The target is a DUF2293 domain-containing protein from unclassified Acidobacteriota.

Target sequence: MRIARRKRGRPPKFGRPGQVVALTLPEEVVAGLRRIDRDVAWAVVRLYEKEARRTPAAPPEPAVAELVRITERRSLIIVNRAEVSKLPGVTIVPVSATRAFLALAPGLGMSDLELAVSERLDDGIDERERKALTRLRAQVRRWRRDRGLRFHTRAIIEVEDVSIRRRRV

Starting minibinder sequence: MSEEEREIRRELRRKIREVREKFEKMVEESENPELYAAVARYILDILEEQLEKGGFGILRKLLDILLE

Predicted starting complex, target first:
């Protein structure tokens, strides 16, 4: 719903058009938002913008790859098994019929993952796999550009959100 | 601890046991049992940690994925 009219003399709070929304949230969620920003509205905006950089405005269809939180700041990369197949140096660890975690061979990092995807795209692959790997490469590139993320090669790829923990580093 | 919280914890423990059983089968059937065992151990440790801490939102979502 669009705002029918703006009050004269009130600047936009976020420097852009805004809308008033009323929400009822669990008390612990409200407390958590206030730790992100004293202004809960700004906290929500910051969380949305952070998430939008990690997960682009999603289509209704499942993402080819996404971050699955395992703690407040740590995530794993999960992929759709049917859409991601043999990549050099990359192992998928199935967790269900359709889902798998990504693992990397010892000594490899996220740049090696991106390279493997790019090399697979250069092969003669079908259109479905090409679409999936193109989306995967784009997502990996977005994650790699996010300075709030750090990647660890454990048994599987672990993604740490360091934006809250160590802002000066 | 409230009776509601106790019931939630009981439900989540049941689901963690179910994940453990699935991982044991996956390790047995895997072409890379050392990797799958390491992954299973790592994930199960995280699930138990979240249960202990009362991280029920994260834990519930993760279990939904692991048990789908």
């Amino acid at each position: 719903m669009r705002i029918a009219r703006r009050k004269r003399g009130r600047p936009p709070k976020f420097g852009r058009p805004g809308q008033v929304v009323a929400l009822t949230l669990p008390e612990e969620v409200v407390a958590g938002l206030r730790r992100i920003d004293r202004d809960v509205a700004w906290a929500v905006v910051r969380l949305y913008e952070k998430e939008a950089r990690r997960t682009p405005a999603a289509p209704p269809e499942p993402a080819v790859a996404e971050l699955v939180r395992i703690t407040e700041r740590r995530s794993l990369i999960i992929v759709n098994r049917a859409e991601v197949s043999k990549l050099p140096g990359v192992t998928i660890v199935p967790v269900s019929a359709t889902r798998a975690f990504l693992a990397l061979a010892p000594g490899l990092g996220m740049s090696d993952l991106e390279l493997a995807v790019s090399e697979r795209l250069d092969d003669g692959i079908d259109e479905r796999e090409r679409k999936a790997l193109t989306r995967l490469r784009a997502q990996v590139r977005r994650w790699r550009r996010d300075r709030g993320l750090r990647f660890h090669t454990r048994a599987i790829i672990e993604v740490e959100d360091v934006s809250i923990r160590r802002r000066r580093v | 601890m409230s009776e509601e919280e106790r019931e939630i914890r009981r439900e989540l423990r049941r689901k963690i046991r179910e994940v453990r059983e699935k991982f044991e089968k996956m390790v047995e059937e895997s072409e890379n049992p050392e990797l799958y065992a390491a992954v299973a151990r790592y994930i199960l440790d995280i699930l138990e940690e979240q249960l202990e801490k009362g991280g029920f939102g994260i834990l519930r979502k993760l279990l939904d994925i692991l048990l789908e």

All structures and binding outcomes described here are computed predictions, not laboratory measurements.

What happens when the binder takes M26Y and V39S? Its Met26, on helix 1, only grazes the target's Pro94, while its Val39, on helix 2, rests against target Val93, Ala155 and Ile156.

The pair comes out ahead of the starting design in the prediction and is kept. Tyr26 lies along target Pro94, Val95 and Ser96, and Ser39 still meets Val93 and Ile156. The ring probably covers surface that methionine hardly reaches, though either substitution could supply the gain.

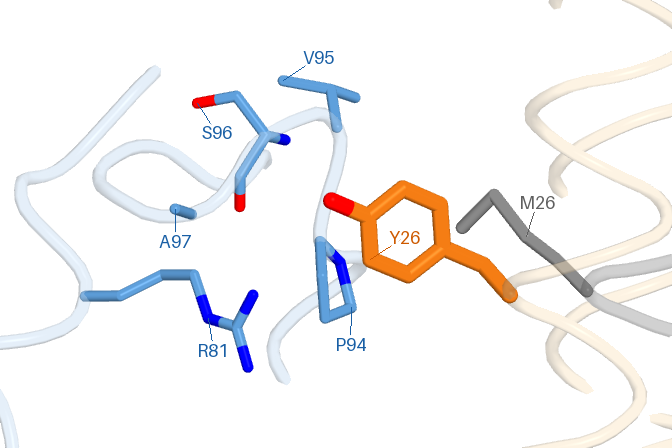
M26Y beside target Pro94, Val95 and Ser96, with the old side chain gray, the new one orange and target residues blue. Throughout, dashed lines are the polar contacts of just the one model drawn; only those that persist from model to model count as bonds in the text.

How do L35Q and I46Y fare on helix 2? Binder Leu35 touches target Thr91, and binder Ile46 touches target Ile70.

This round ranks lower than the best design so far and is set aside. Both positions keep their partners. Gln35 adds a hydrogen bond to the backbone of target Ala155, while Tyr46 reaches target Thr71 and Arg74 and hydrogen-bonds to Glu158. Binder Gln50 loses its bond to the Ile70 backbone, but the contacts do not clearly explain the decline.

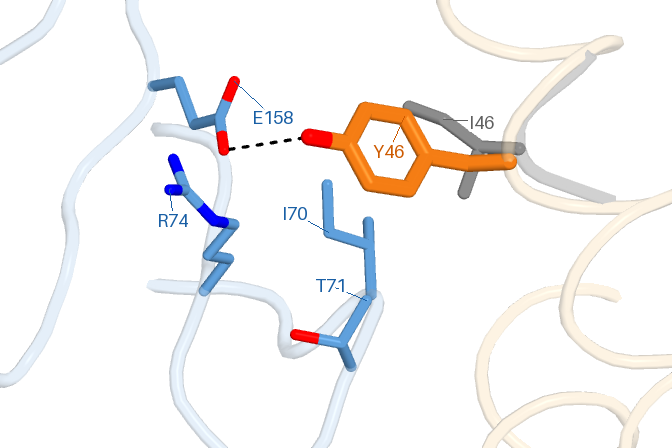
I46Y with target Ile70, Thr71, Arg74 and Glu158.

What about I43L and L66Y? Binder Ile43, on helix 2, touches target Phe101 and Ile156, and binder Leu66, on helix 3, touches target Val95 and Phe101.

The calculation favors them, so both join the best design so far. Leu43 keeps the same partners and Tyr66 sits against Phe101, while binder Phe23 and Tyr42 gain target Val95 and Leu76, respectively. Aromatic pairing or a better-seated helix may be responsible.

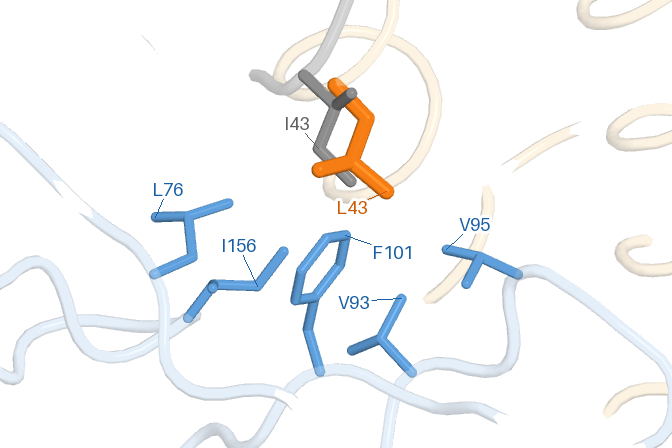
I43L among target Leu76, Val93, Val95, Phe101 and Ile156.

What follows from Y42N and E49G on helix 2? Binder Tyr42 lies against target Leu76 and Ile156 and hydrogen-bonds to Glu158. Binder Glu49 forms a salt bridge with target Arg74.

The predicted effect is strongly negative, and neither is kept. Asn42 and Gly49 make no lasting contact with the target. Asparagine is probably too short to replace the ring and its hydroxyl, and glycine may also loosen the helix.

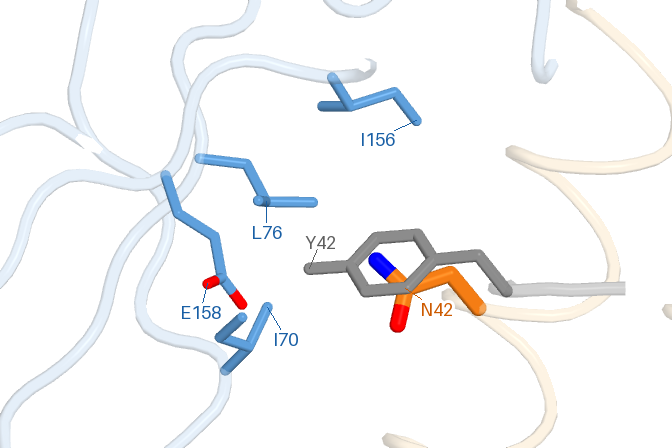
Y42N with target Ile70, Leu76, Ile156 and Glu158.

How does helix 2 respond to L43W and Q50F? Binder Leu43 sits against target Phe101 and Ile156, and binder Gln50 hydrogen-bonds to the backbone of target Ile70.

The variant ranks far lower and is dropped. It cannot be placed reliably on the target, so there are no new contacts to read. Tryptophan may be too bulky for the middle of the interface, and a phenylalanine side chain cannot make glutamine's hydrogen bond.

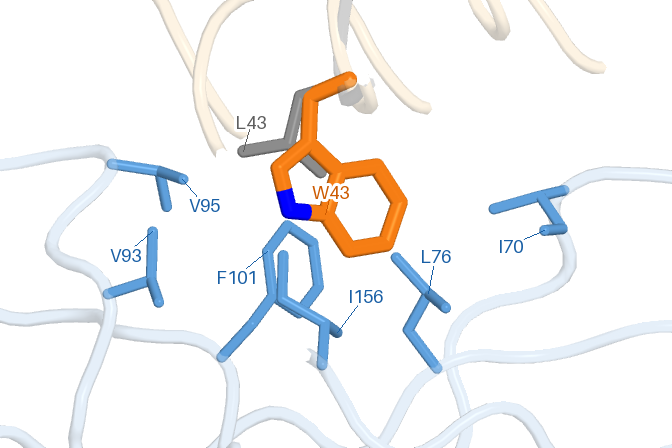
L43W, overlaid on the earlier design's pose, with target Leu76, Val93, Phe101 and Ile156.

What if S39V restores the original valine, alongside Y66F? Binder Ser39 touches target Val93, and binder Tyr66 touches target Phe101.

This pair comes out far behind in the prediction and is discarded. Val39 adds target Ile156 and Phe66 adds target Val95, but binder Leu43 loses Ile156 and binder Glu49 loses its salt bridge. The branched valine may crowd its neighbors, although the loss of the hydroxyl at position 66 could contribute.

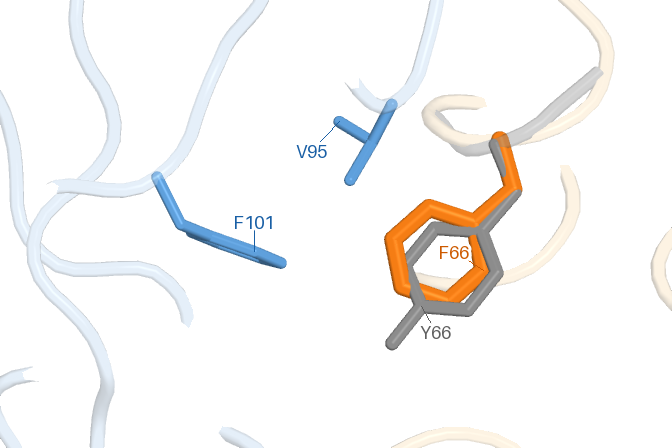
Y66F beside target Val95 and Phe101.

Where do F23M and E49Q leave the design? Binder Phe23, on helix 1, rests on target Val95, and binder Glu49 pairs with target Arg74.

They are strongly disfavored by the calculation, so the best design so far stands. Met23 has no stable partner, Gln49 only brushes Arg74, and binder Tyr26 also slips off Val95. The phenylalanine may help seat helix 1, but its removal cannot be separated from the loss of charge.

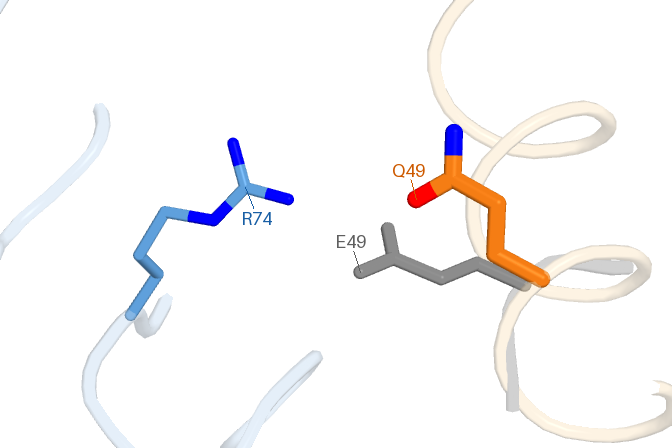
E49Q near target Arg74, with the earlier binder overlaid on the new pose.

What do K22R and Y66A do together? Binder Lys22, on helix 1, skims target Val95 and Ser96, while binder Tyr66 leans on target Phe101.

The round ranks much lower and is not carried forward. Arg22 finds no steady partner, and Ala66 leaves Phe101, only grazing Val95 and Ser96. Removing the ring likely leaves a hydrophobic patch uncovered, though arginine may share the cost.

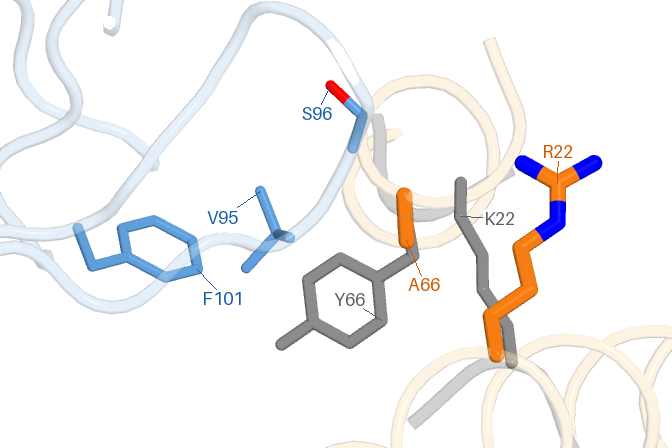
Y66A and K22R with target Val95, Ser96 and Phe101.

How are L43Y and E49W received? Binder Leu43 contacts target Phe101 and Ile156, and binder Glu49 has its salt bridge to target Arg74.

The predicted effect is large and negative, and both are rejected. No dependable binding arrangement emerges. Both variants with a large aromatic residue at position 43 behave this way, which suggests limited room there, although each carries a second substitution.

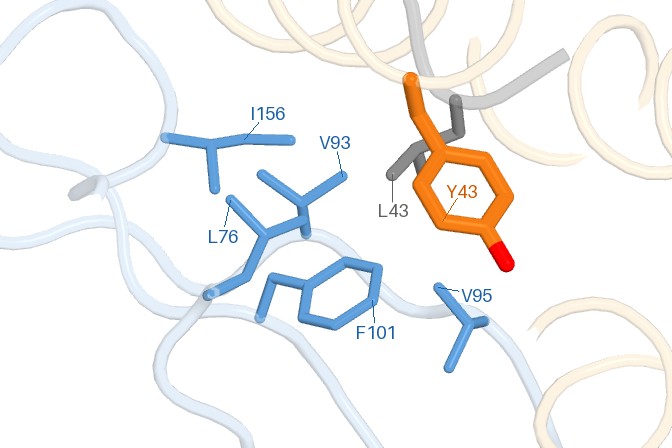
L43Y among target Leu76, Val93, Val95, Phe101 and Ile156.

What comes of pairing Y26L with Y66F? Binder Tyr26 covers target Pro94, Val95 and Ser96 and hydrogen-bonds to the Ser96 backbone. Binder Tyr66 meets target Phe101.

The pair comes out behind in the prediction and is left out. Leu26 hardly reaches Pro94, while Phe66 touches both Val95 and Phe101. Position 26 is the likelier cause, since leucine has neither the ring's breadth nor its hydroxyl.

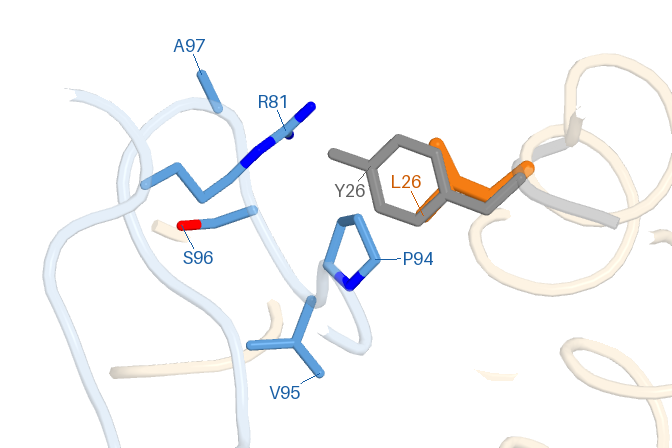
Y26L with target Arg81, Pro94, Val95, Ser96 and Ala97.

And if Y66F comes with Y36Q instead? Binder Tyr36, on helix 2, lies on target Val93 and Pro94 and hydrogen-bonds to the Pro94 backbone. Binder Tyr66 again starts against target Phe101.

This round ranks about level with the best design so far, which stays in place. Gln36 keeps the backbone bond without the ring's packing, and Phe66 meets Val95 and Phe101. Both substitutions seem tolerable, unless their effects cancel. That points toward S39V and Y26L as the main costs in the earlier Y66F rounds.

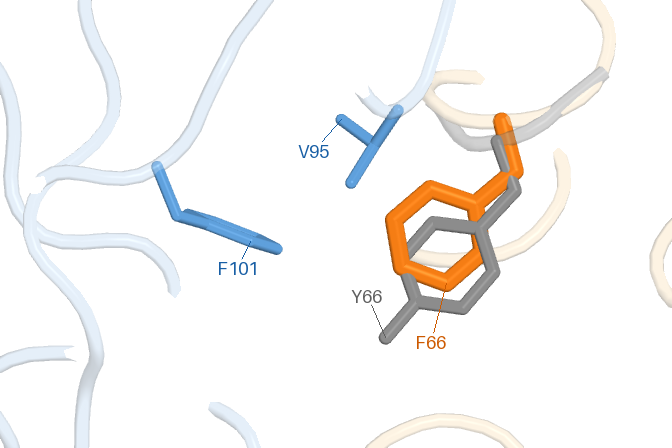
Y66F with target Val95 and Phe101.

What is the effect of Y42F and E68W? Binder Tyr42 touches target Leu76 and Ile156 and bonds to Glu158. Glu68, at the binder's tail, hydrogen-bonds to target Ser96 and Thr98 and forms a salt bridge with Arg99.

The calculation strongly disfavors the pair, and it is dropped. Phe42 retains the packing but not the bond to Glu158, and Trp68 merely brushes Ser96. Both sites give up polar interactions, and either loss could account for the result.

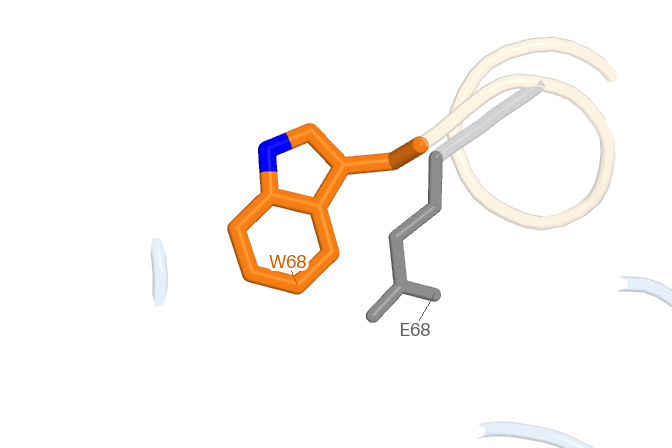
E68W, with the earlier binder overlaid on the new pose and no target residue near enough to draw.

How do S39T and I58V compare? Binder Ser39 meets target Val93, and binder Ile58, on helix 3, lies along target Arg69, Ile70 and Thr71.

They rank far lower than the best design so far and are not kept. Thr39 adds target Ile156, while Val58 only skims Arg69 and Ile70. Valine may be too short at position 58. Threonine also branches like the valine tried at position 39, so crowding there is possible.

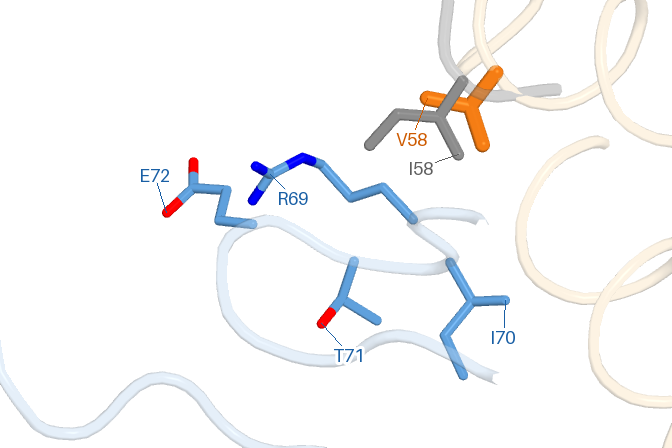
I58V beside target Arg69, Ile70, Thr71 and Glu72.

What happens with E21K and Y26L on helix 1? Binder Glu21 has no regular target contact, whereas binder Tyr26 spans target Pro94 through Ser96.

The variant falls far behind in the prediction and is set aside. Lys21 finds no partner either, Leu26 again just grazes Pro94, and binder Phe23 loses target Val95. A second decline with Y26L supports a role for the tyrosine. The charge reversal may add to the cost by disturbing interactions within the binder.

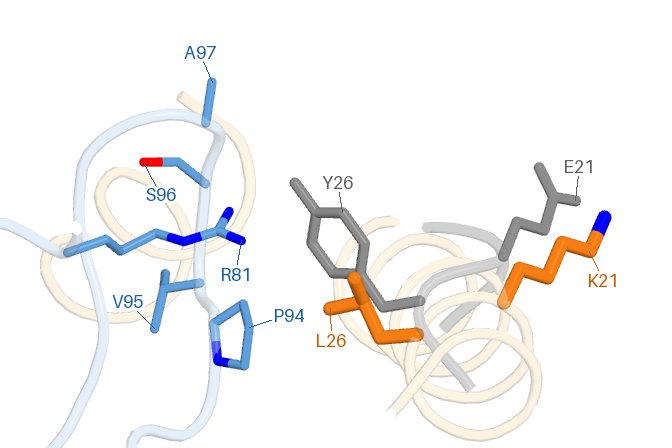
Y26L and E21K with target Arg81, Pro94, Val95, Ser96 and Ala97.

What do I46L and I65V change? Binder Ile46 rests on target Ile70, and binder Ile65, on helix 3, rests on target Val68.

The predicted effect is strongly negative, so both isoleucines stay. Leu46 and Val65 keep the same partners, and the direct contacts do not explain the drop. Elsewhere, binder Tyr26 loses target Val95 and binder Tyr42 loses target Leu76, which may reflect a shift in how the binder sits.

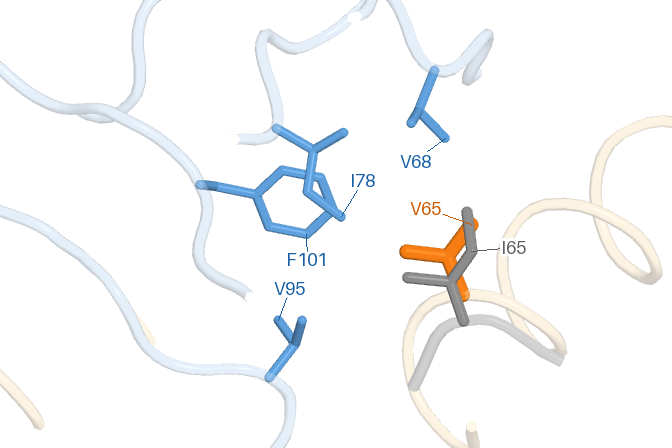
I65V with target Val68, Ile78, Val95 and Phe101.

How does Y36Q fare alongside K61G? Binder Tyr36 covers target Val93 and Pro94 and bonds to the Pro94 backbone. Binder Lys61, on helix 3, has no consistent target contact.

This pair ranks higher and is carried forward. Gln36 keeps the backbone bond, and Gly61 has no partner on the target. Binder Leu35 gains target Thr91, binder Ile65 gains target Ile78, and binder Glu68 bonds to the backbone of target Thr98, while the salt bridges to target Arg74 and Arg99 disappear. The same shifts occur in the level round with Y36Q and Y66F, so they do not explain the gain. Glycine may adjust helix 3, or glutamine may help when Tyr66 is retained.

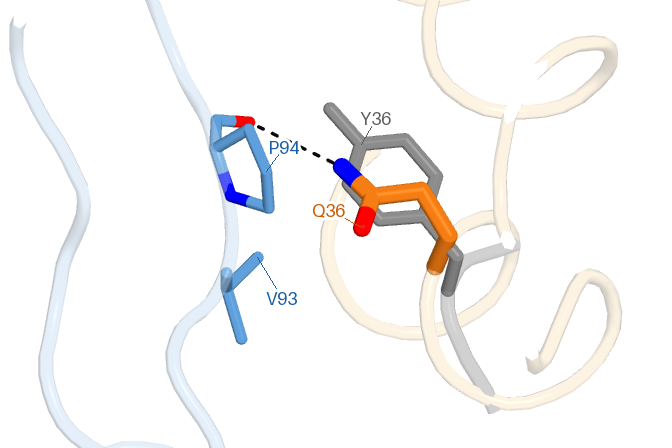
Y36Q beside target Val93 and Pro94.

Which design is best overall? It carries M26Y, Y36Q, V39S, I43L, K61G and L66Y, ranks far higher than the start, and has a confidently predicted interface.

Final sequence: MSEEEREIRRELRRKIREVREKFEKYVEESENPELQAASARYLLDILEEQLEKGGFGILRGLLDIYLE

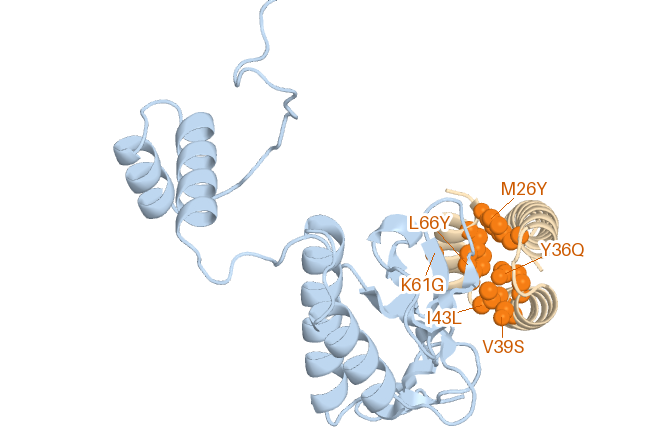
The final complex, with the target pale blue, the binder pale orange and side chains that differ from the start as orange spheres.

What does this target want from a binder? Because substitutions come in pairs, each preference is an inference. The predictions favor hydrophobic coverage edged with hydrogen bonds. Aromatic rings at binder positions 23, 26 and 66 cover target Pro94, Val95 and Phe101, with Tyr26 also bonding to the target backbone. Binder Tyr42 combines packing against target Leu76 and Ile156 with a bond to Glu158. Leucine suits position 43, and a small serine suits position 39. Binder Ile46, Ile58 and Leu62 surround target Ile70, while binder Ile65 covers target Val68 and Ile78. Polar side chains at binder positions 36, 50 and 68 supply further hydrogen bonds.

The predictions disfavor variants with bulky rings at position 43, branched replacements for Ser39, altered isoleucines at 46, 58 or 65, or no ring at 23, 26, 42 or 66. They also disfavor trading the polar groups at 42, 50 and 68 for hydrophobic ones. The salt bridges appear dispensable, and extra contacts alone do not ensure better predicted binding.